The target is a gamma-glutamyl cyclotransferase from Hyphomicrobiales: MINYFAYGSNLCTPRLRARVPGCRVLSAATLTGYALRFHKISKDGSAKCNALATGDHHDVVYGVVFEIPEPEKPALDAAEGLNGGYEQHTVAVRLANGRTLEVVTYIAASTAVGPDVAPYTWYKDFVLAGAGEHALPTEYIARYMAAVPAWLDPDQGREINERRKIKL

The starting binder is a nanobody (VHH) of 118 residues: QVQLVQSGGGLVQAGGSLRLSCAASVRSSPIYRMGWYRQAPGKQRELVADISYSGAAKYADSGKGRFTISRDNAKNTVYLQMNRLKPEDTAVYYCHARAIRQEVYEAWGQGTQVTVSS

Folding the sequences together gives this model.
Amino acid sequence: MINYFAYGSNLCTPRLRARVPGCRVLSAATLTGYALRFHKISKDGSAKCNALATGDHHDVVYGVVFEIPEPEKPALDAAEGLNGGYEQHTVAVRLANGRTLEVVTYIAASTAVGPDVAPYTWYKDFVLAGAGEHALPTEYIARYMAAVPAWLDPDQGREINERRKIKL
Amino acid sequence: QVQLVQSGGGLVQAGGSLRLSCAASVRSSPIYRMGWYRQAPGKQRELVADISYSGAAKYADSGKGRFTISRDNAKNTVYLQMNRLKPEDTAVYYCHARAIRQEVYEAWGQGTQVTVSS
Repeated sequence: MINYFAYGSNLCTPRLRARVPGCRVLSAATLTGYALRFHKISKDGSAKCNALATGDHHDVVYGVVFEIPEPEKPALDAAEGLNGGYEQHTVAVRLANGRTLEVVTYIAASTAVGPDVAPYTWYKDFVLAGAGEHALPTEYIARYMAAVPAWLDPDQGREINERRKIKL
Repeated sequence: QVQLVQSGGGLVQAGGSLRLSCAASVRSSPIYRMGWYRQAPGKQRELVADISYSGAAKYADSGKGRFTISRDNAKNTVYLQMNRLKPEDTAVYYCHARAIRQEVYEAWGQGTQVTVSS
């Protein structure tokens, strides 16, 4: 089993399970010294989530640790866009029970981040749905997720297909 | 569990307007989608409109251009403004919510009668 920290759209368990069927929720968790940003530039023209390393102990990214079967690691890598703007990192997170665990996560390459992008509404909805699913702090959701402006995806077919993924 | 409490509805003459409200009783979680379905006697329940937490709305053709859905996320409340009502809009209107609890979870309101007289 691989321990994987999700903090973006993969917080939504049905969305992650559609690509990584063996995934299991382990615990809510926090990543200290990082700030959540919607600034990873996607090939679809929108912004995706990133955990930006700040070095400030007051900065925290909230997320969930999933357990992933090792044979499903390639599917997780594909779902996270490994080498398509995200890089794999090992980080230390604090679990809901207070224990620290080293986990795999995906952080945007410095060359894949930029200004003047916004998430599509379907993507932001998955982030918010997952945040609600796992009861992330209300103030964190409001400030770092809900307040971020989002745009309708001009590709209506893509929006339909993406929203369909949470139908099991 | 998500509980949905509806208000609004009633009797109105053709060409009139009604506003439906539906408040969700949840402690702290965003509800992924909220909206309305309706069911006329002898017909299947059909979507009227729904709206995502971030404001992406979808409308059935029957009410497009006459109905407007909106939501107030601070109050966990969704509203359906129905204008230029027609007798064919007569139905029981049900609030619907979809949330995520590791699986997709659906909840329904109690229903409210809308009657449009000619």

The site lies mostly on target helices, taking in P14 and R17, the stretch from T121 to H134, and E159, R163 and I166, with C12 and L168 in loops. Numbering runs sequentially along each chain, without an antibody numbering scheme. Every structure here is computed, and every gain, loss or tie is an estimate rather than a measurement. Each candidate is made from and compared with the baseline, the best design so far. Edited positions always belong to the binder.

Q: What do P to I at position 30 and Y to F at position 32, in CDR1, plus R to V at position 101, in CDR3, do to binding?

A: They strengthen predicted binding, and this candidate becomes the baseline. The starting design has no reliable docking arrangement, but now I30 rests against the target's L128 and G132, and F32 against its D125, F126, A129 and L168. V101 makes no lasting contact. The largely nonpolar patch plausibly suits the two hydrophobic CDR1 side chains, though no edit can be credited separately.

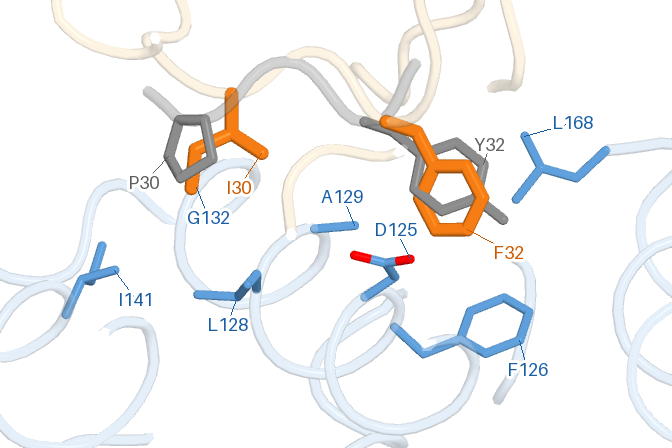
The edits at 30 and 32 near target F126, L128, A129 and L168, with old side chains gray, new ones orange and target residues blue. Throughout, dashed lines are the polar contacts of just the one model drawn; a bond that most other predictions lack is treated as absent in the text.

Q: If S to F at position 52, in CDR2, were made, would you call the result a stronger or weaker binder?

A: Weaker, by prediction. S52 hydrogen-bonds to the target's D125, and with phenylalanine the binder no longer docks convincingly. The ring cannot replace that bond and may be too bulky.

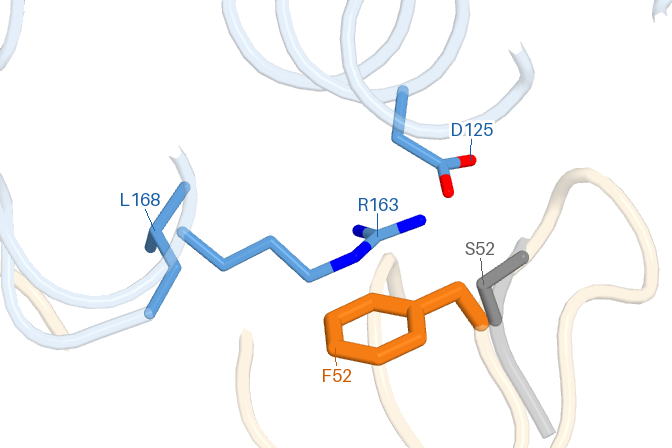
S to F at position 52, with target D125, R163 and L168.

Q: Can you tell me whether I to L at position 30 improves or worsens binding?

A: It worsens predicted binding greatly. I30 lies against the target's L128 and G132, whereas the leucine version finds no dependable placement. The two side chains are equally large and similarly hydrophobic, so branching may matter, but the contacts do not explain so large a drop.

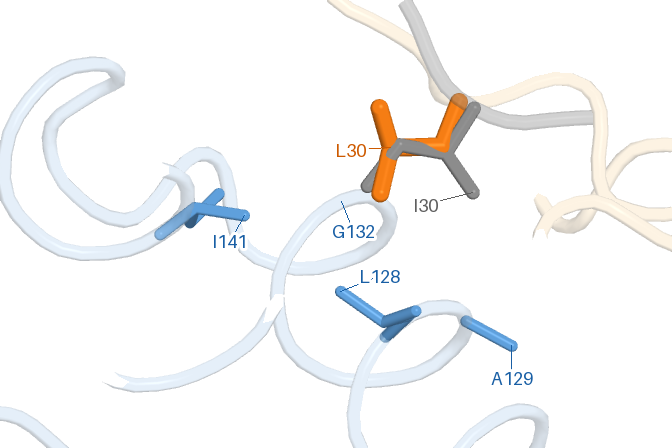
I to L at position 30, with target L128, A129 and G132.

Q: May I ask whether R to K at position 33, in CDR1, is good or bad news for binding?

A: Neither; predicted binding is about the same, and the baseline keeps arginine. R33 presses against the target's R163, putting two positive charges close together. Lysine loses that packing but keeps the charge nearby, so any repulsion presumably remains.

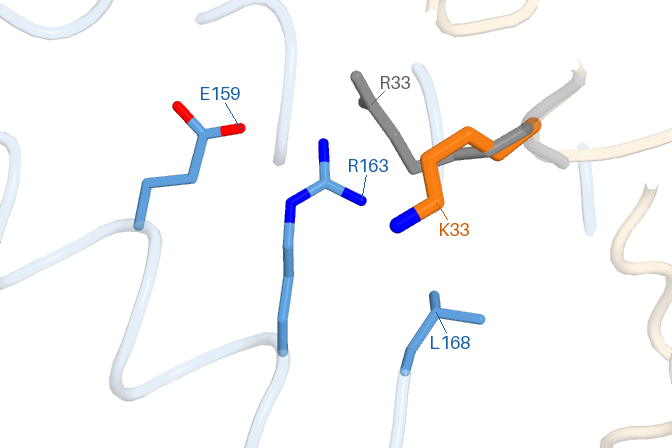
R to K at position 33, with target E159, R163 and L168.

Q: Do S to T at position 52 and S to V at position 54, both in CDR2, weaken or strengthen binding?

A: They weaken it in the model. Both serines hydrogen-bond to the target's D125, and S54 adds a backbone hydrogen bond to it while leaning on K124. After the edits, the docking is uncertain. Valine lacks a hydroxyl and both replacements add a branch, so lost bonding or crowding could be responsible.

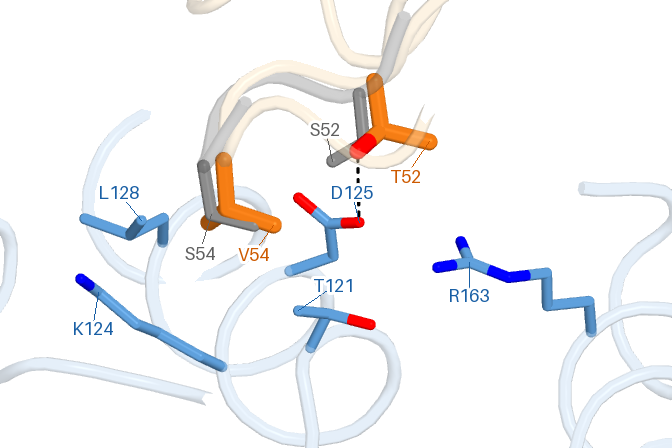
The edits at 52 and 54, with target T121, K124 and D125.

Q: I was wondering how the binder fares with S to D at position 54, A to Q at position 56, in CDR2, and R to I at position 98, in CDR3.

A: It is a weaker predicted binder. In the baseline, S54 bonds to the target's D125, A56 sits against T121, and R98 packs against L168 while hydrogen-bonding to the backbone of K167. The candidate has no trustworthy fit. Placing an aspartate beside D125 may cause repulsion, though the three effects cannot be separated.

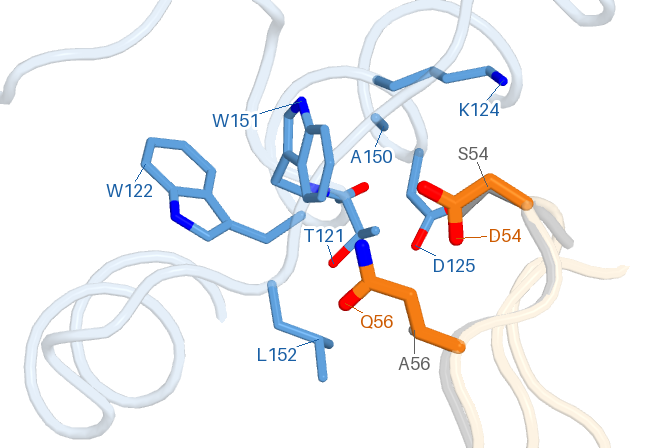
The edits at 54 and 56 laid onto the baseline's pose, with target T121, K124 and D125.

Q: What does R to S at position 98 do to binding?

A: It strengthens predicted binding, and S98 enters the baseline. Serine gives up arginine's hydrogen bond to the target's K167 backbone and only grazes L168. Elsewhere, however, binder R33 gains a salt bridge with target E159, and binder V104 meets target I166. Removing the long, charged side chain may let neighboring residues settle more favorably.

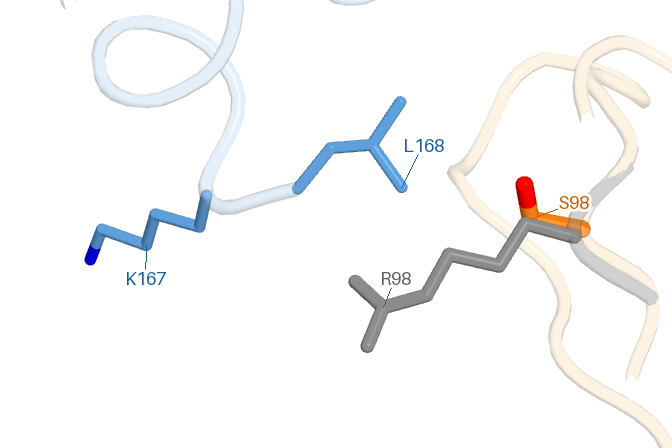
R to S at position 98, with target K167 and L168.

Q: With S to N at position 52 and A to V at position 56, would you expect a stronger or weaker binder?

A: Much weaker, as modelled. The baseline's S52 bonds to the target's D125, while A56 just brushes T121 and L152; the candidate cannot be placed with confidence. Both edits add bulk and either could be at fault, but asparagine joins phenylalanine and threonine in suggesting that position 52 needs a very small side chain.

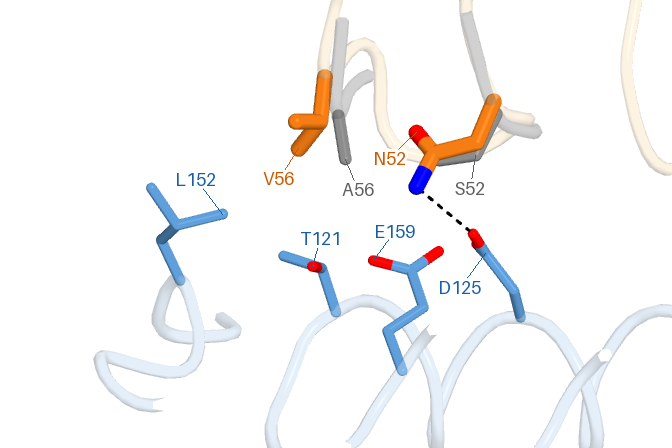
The edits at 52 and 56, with target T121, D125 and L152.

Q: Can you tell me whether F to L at position 32 and I to L at position 100, in CDR3, improve or worsen binding?

A: They worsen predicted binding sharply. L32 keeps the target's A129 and L168 but loses D125 and F126. Position 100 keeps P14 and E133, trades C12 for A129, and adds a backbone-to-backbone hydrogen bond with E133. Binder R33 picks up target L168 but loses its E159 salt bridge and R163 packing. Leucine may cover too little of the ring's patch, although both edits could contribute.

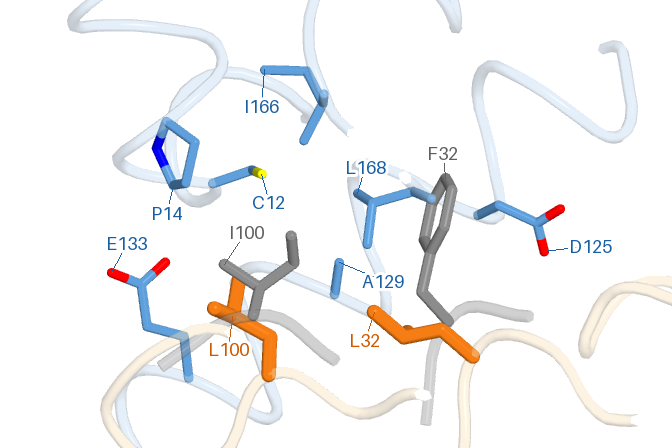
The edits at 32 and 100, with target C12, P14, D125, A129 and L168.

Q: Would you mind saying whether R to S at position 33 and Y to I at position 53, in CDR2, are good or bad news?

A: Very good news for predicted binding, and both edits join the baseline. Serine forfeits the salt bridge with the target's E159 but removes a positive charge beside R163, which it scarcely reaches. Target R163 now forms a salt bridge with binder D50 and packs against binder F32. I53 keeps tyrosine's contact with target L128 and adds D125, while binder I30 loses its packing on L128 and G132.

Freeing R163 for better partners is a plausible explanation, consistent with the earlier tie for lysine, which keeps the charge. Still, neither edit is tested alone.

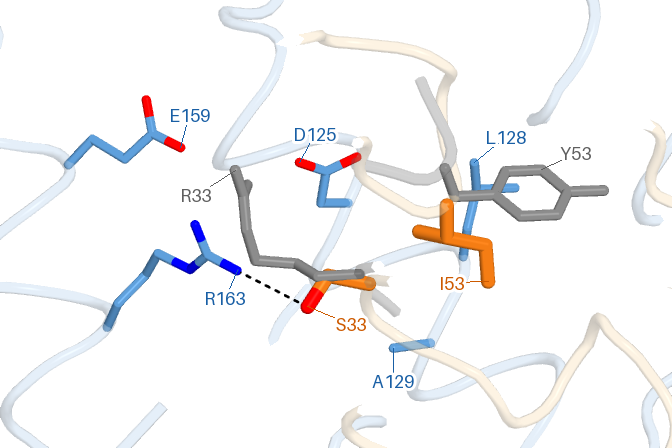
The edits at 33 and 53, with target D125, L128, E159 and R163.

Q: Does F to R at position 32 weaken or strengthen binding?

A: It weakens predicted binding severely. F32 lies among the target's D125, F126, A129, R163 and L168, and with arginine no convincing complex emerges. A positive charge probably fits poorly among nonpolar groups and next to R163.

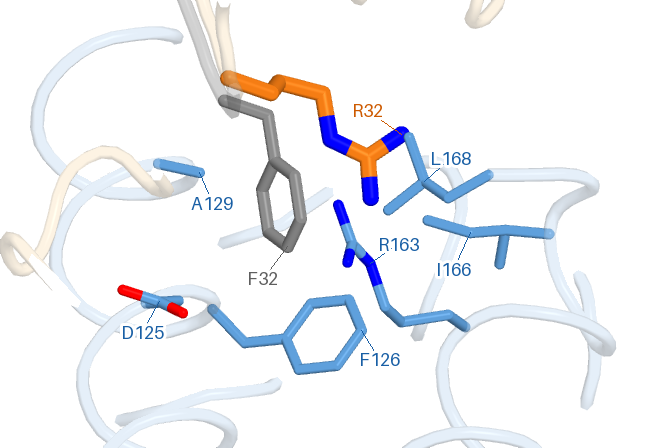
F to R at position 32 laid onto the baseline's pose, with target D125, F126, R163 and L168.

Q: I was wondering what becomes of binding with I to Y at position 30, K to H at position 58, in CDR2, and I to M at position 100.

A: It is predicted to be far weaker. Y30 packs against the target's G132 and E133, which isoleucine only skims, and M100 adds I166 to the existing C12 and P14 contacts. H58 escapes lysine's like-charge approach to R163, but replaces its salt bridge to E159 with a hydrogen bond. Binder V104 also loses target L168. These losses may outweigh the extra packing, though the cause is unresolved.

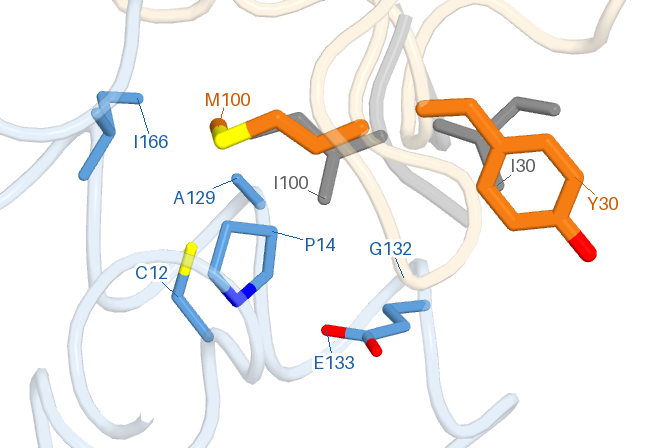
The edits at 30 and 100, with target C12, P14, G132, E133 and I166.

Q: What does I to R at position 100 do to binding?

A: It greatly weakens predicted binding. I100 nestles against the target's C12 and P14, while arginine leaves the binder without a reliable position. This nonpolar spot seems ill suited to a long, charged side chain.

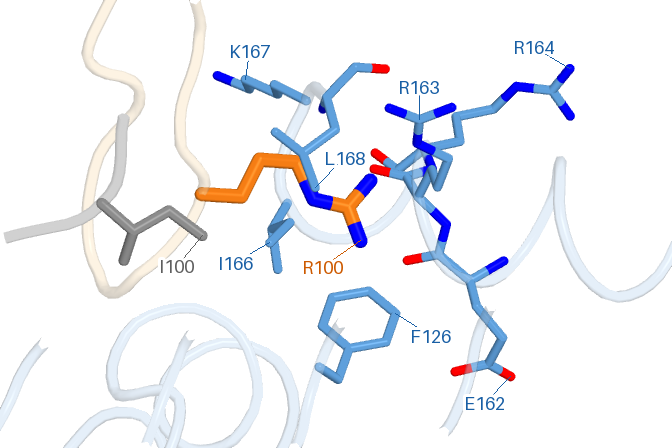
I to R at position 100 laid onto the baseline's pose, with target R163, I166 and L168.

Q: If F to Y at position 32 were made, would you call the result stronger or weaker?

A: Far weaker, by prediction. Tyrosine keeps the target's D125 and A129, gains I166 and hydrogen-bonds to R163, but loses packing against F126, R163 and L168. Binder I30 regains target G132, yet the salt bridge from binder D50 to R163 disappears, as does binder I53's contact with D125. The added hydroxyl appears to shift the ring and disturb R163, costing more than its hydrogen bond returns.

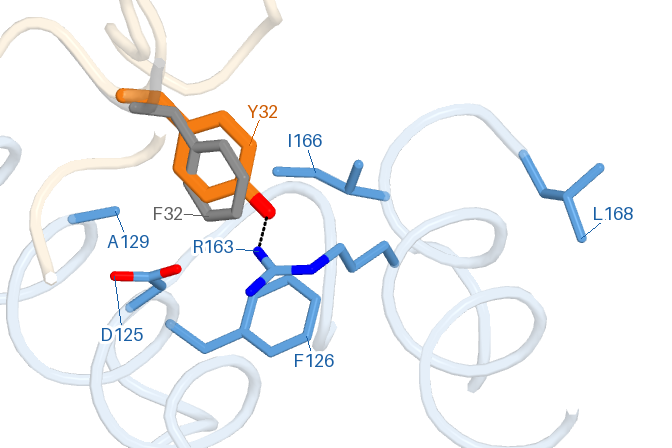
F to Y at position 32, with target D125, F126, R163, I166 and L168.

Q: Can you tell me whether S to R at position 29, in CDR1, I to F at position 53 and S to N at position 54 improve or worsen binding?

A: They make predicted binding much worse. In the baseline, S29 lightly touches the target's L128, A129, G132 and E133, I53 packs against D125 and L128, and S54 bonds to D125. The candidate's placement is unreliable. All three replacements are larger, so crowding along this helix is possible.

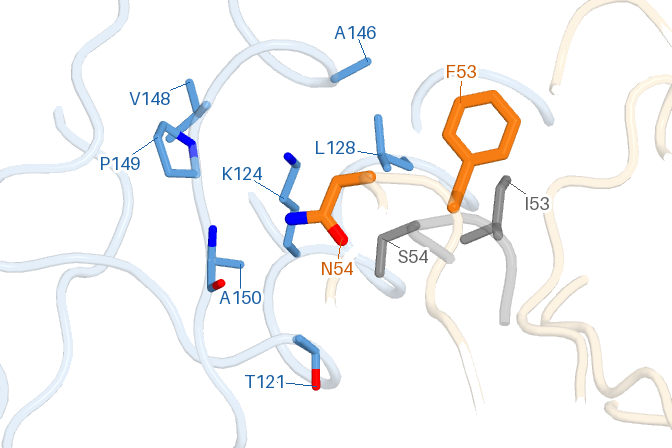
The edits at 53 and 54, with target T121, K124 and L128.

Q: May I ask what sort of news R to N at position 27, in CDR1, S to V at position 54 and S to N at position 98 bring?

A: Very bad news for predicted binding. R27 hydrogen-bonds to the backbone of the target's G132, S54 bonds to D125, and S98 sits at the edge of L168. With the edits, no clear docking remains. Asparagine may be too short to reach G132, and valine again removes the hydroxyl at 54, but the blame cannot be divided.

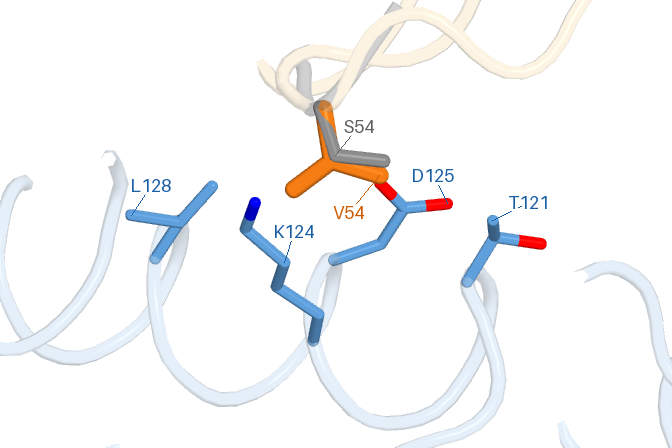
S to V at position 54 laid onto the baseline's pose, with target T121, K124, D125 and L128.

Q: Do R to L at position 27, S to T at position 54 and S to T at position 98 weaken or strengthen binding?

A: They weaken it considerably in the model. L27 loses arginine's bond to the target's G132 and finds no steady replacement. T54 preserves both D125 hydrogen bonds and the K124 contact while adding T121, and T98 packs more fully against L168. Binder I30 and I53 gain target A129, but I53 loses D125 and binder V104 loses I166. The missing R27 bond or shifted packing may be responsible; keeping the bonds at 54 is evidently not enough.

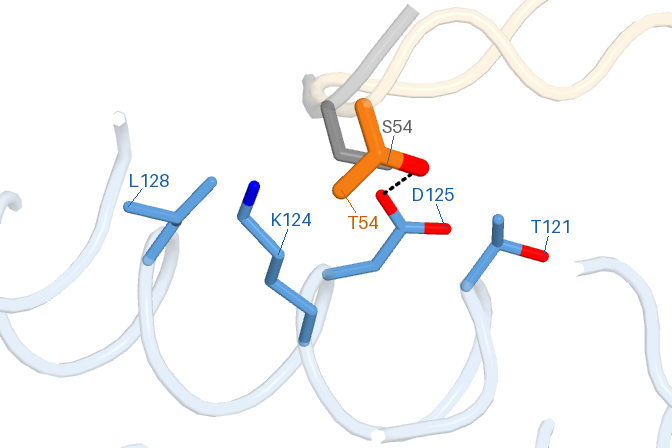
S to T at position 54, with target T121, K124, D125 and L128.

Q: I was wondering which way F to I at position 32 moves binding.

A: Toward weaker predicted binding. Isoleucine keeps the target's D125, A129 and L168 and adds L128, but loses F126 and R163. Binder I30 gains target G132 and I141, and binder S54 gains T121. Against that, binder D50 loses its R163 salt bridge, I53 loses D125 and A56 loses T121. Hydrophobicity alone seems unable to replace the broad, flat ring.

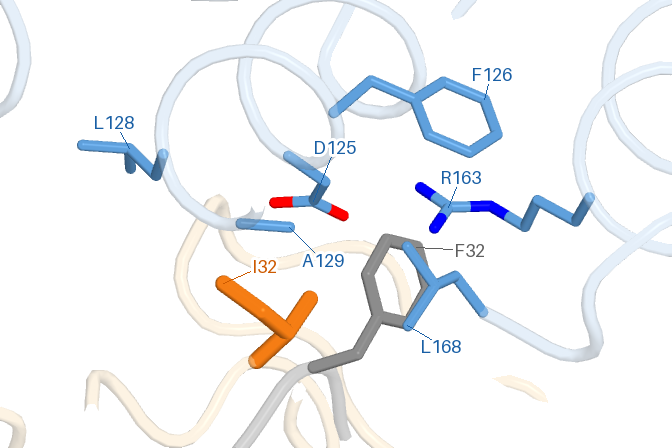
F to I at position 32, with target D125, F126, L128, R163 and L168.

The best design overall is the baseline established by the paired edits at 33 and 53. It carries I30, F32, S33, I53, S98 and V101, has a confidently modelled interface, and is predicted to bind far better than the start.

Its sequence is: QVQLVQSGGGLVQAGGSLRLSCAASVRSSIIFSMGWYRQAPGKQRELVADISISGAAKYADSGKGRFTISRDNAKNTVYLQMNRLKPEDTAVYYCHASAIVQEVYEAWGQGTQVTVSS

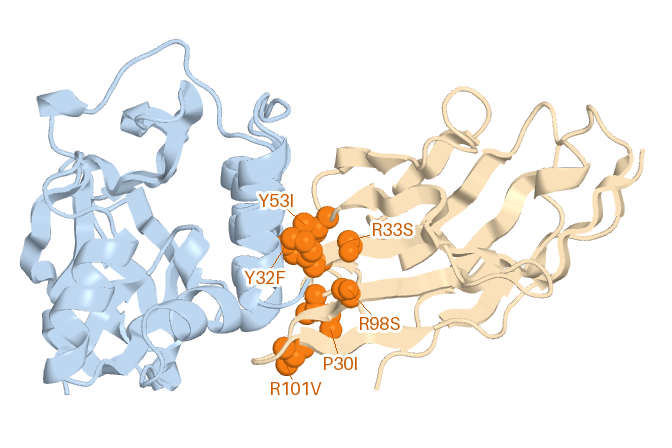
The whole final complex, with the target pale blue, the binder pale orange and side chains that differ from the start as orange spheres.

For this target, the predictions favor phenylalanine at binder position 32, spanning target D125, F126, A129, R163 and L168. Tyrosine, isoleucine and arginine each do worse as single edits. They also favor isoleucine at 100 against target C12 and P14, supported by binder V104 against P14, I166 and L168. Isoleucine is preferred to leucine at 30, although its contacts end up light.

Around target D125, the favored arrangement is two small hydrogen-bonding serines at binder positions 52 and 54, with I53 against L128 and A56 against T121. Every candidate that enlarges 52, 54 or 56 fares worse, though most carry several edits. The other polar links are binder D50 to target R163, K58 to E159, R27 to the G132 backbone, and Q102 through backbone hydrogen bonds with R17 and E133; none is tested by a single edit.

Finally, the predictions favor serine over arginine at 98 and, alongside I53, at 33. They argue against arginine at the packing positions 32 and 100, added bulk beside target D125, and new contacts that come at the expense of the salt bridges to R163 and E159 in this design.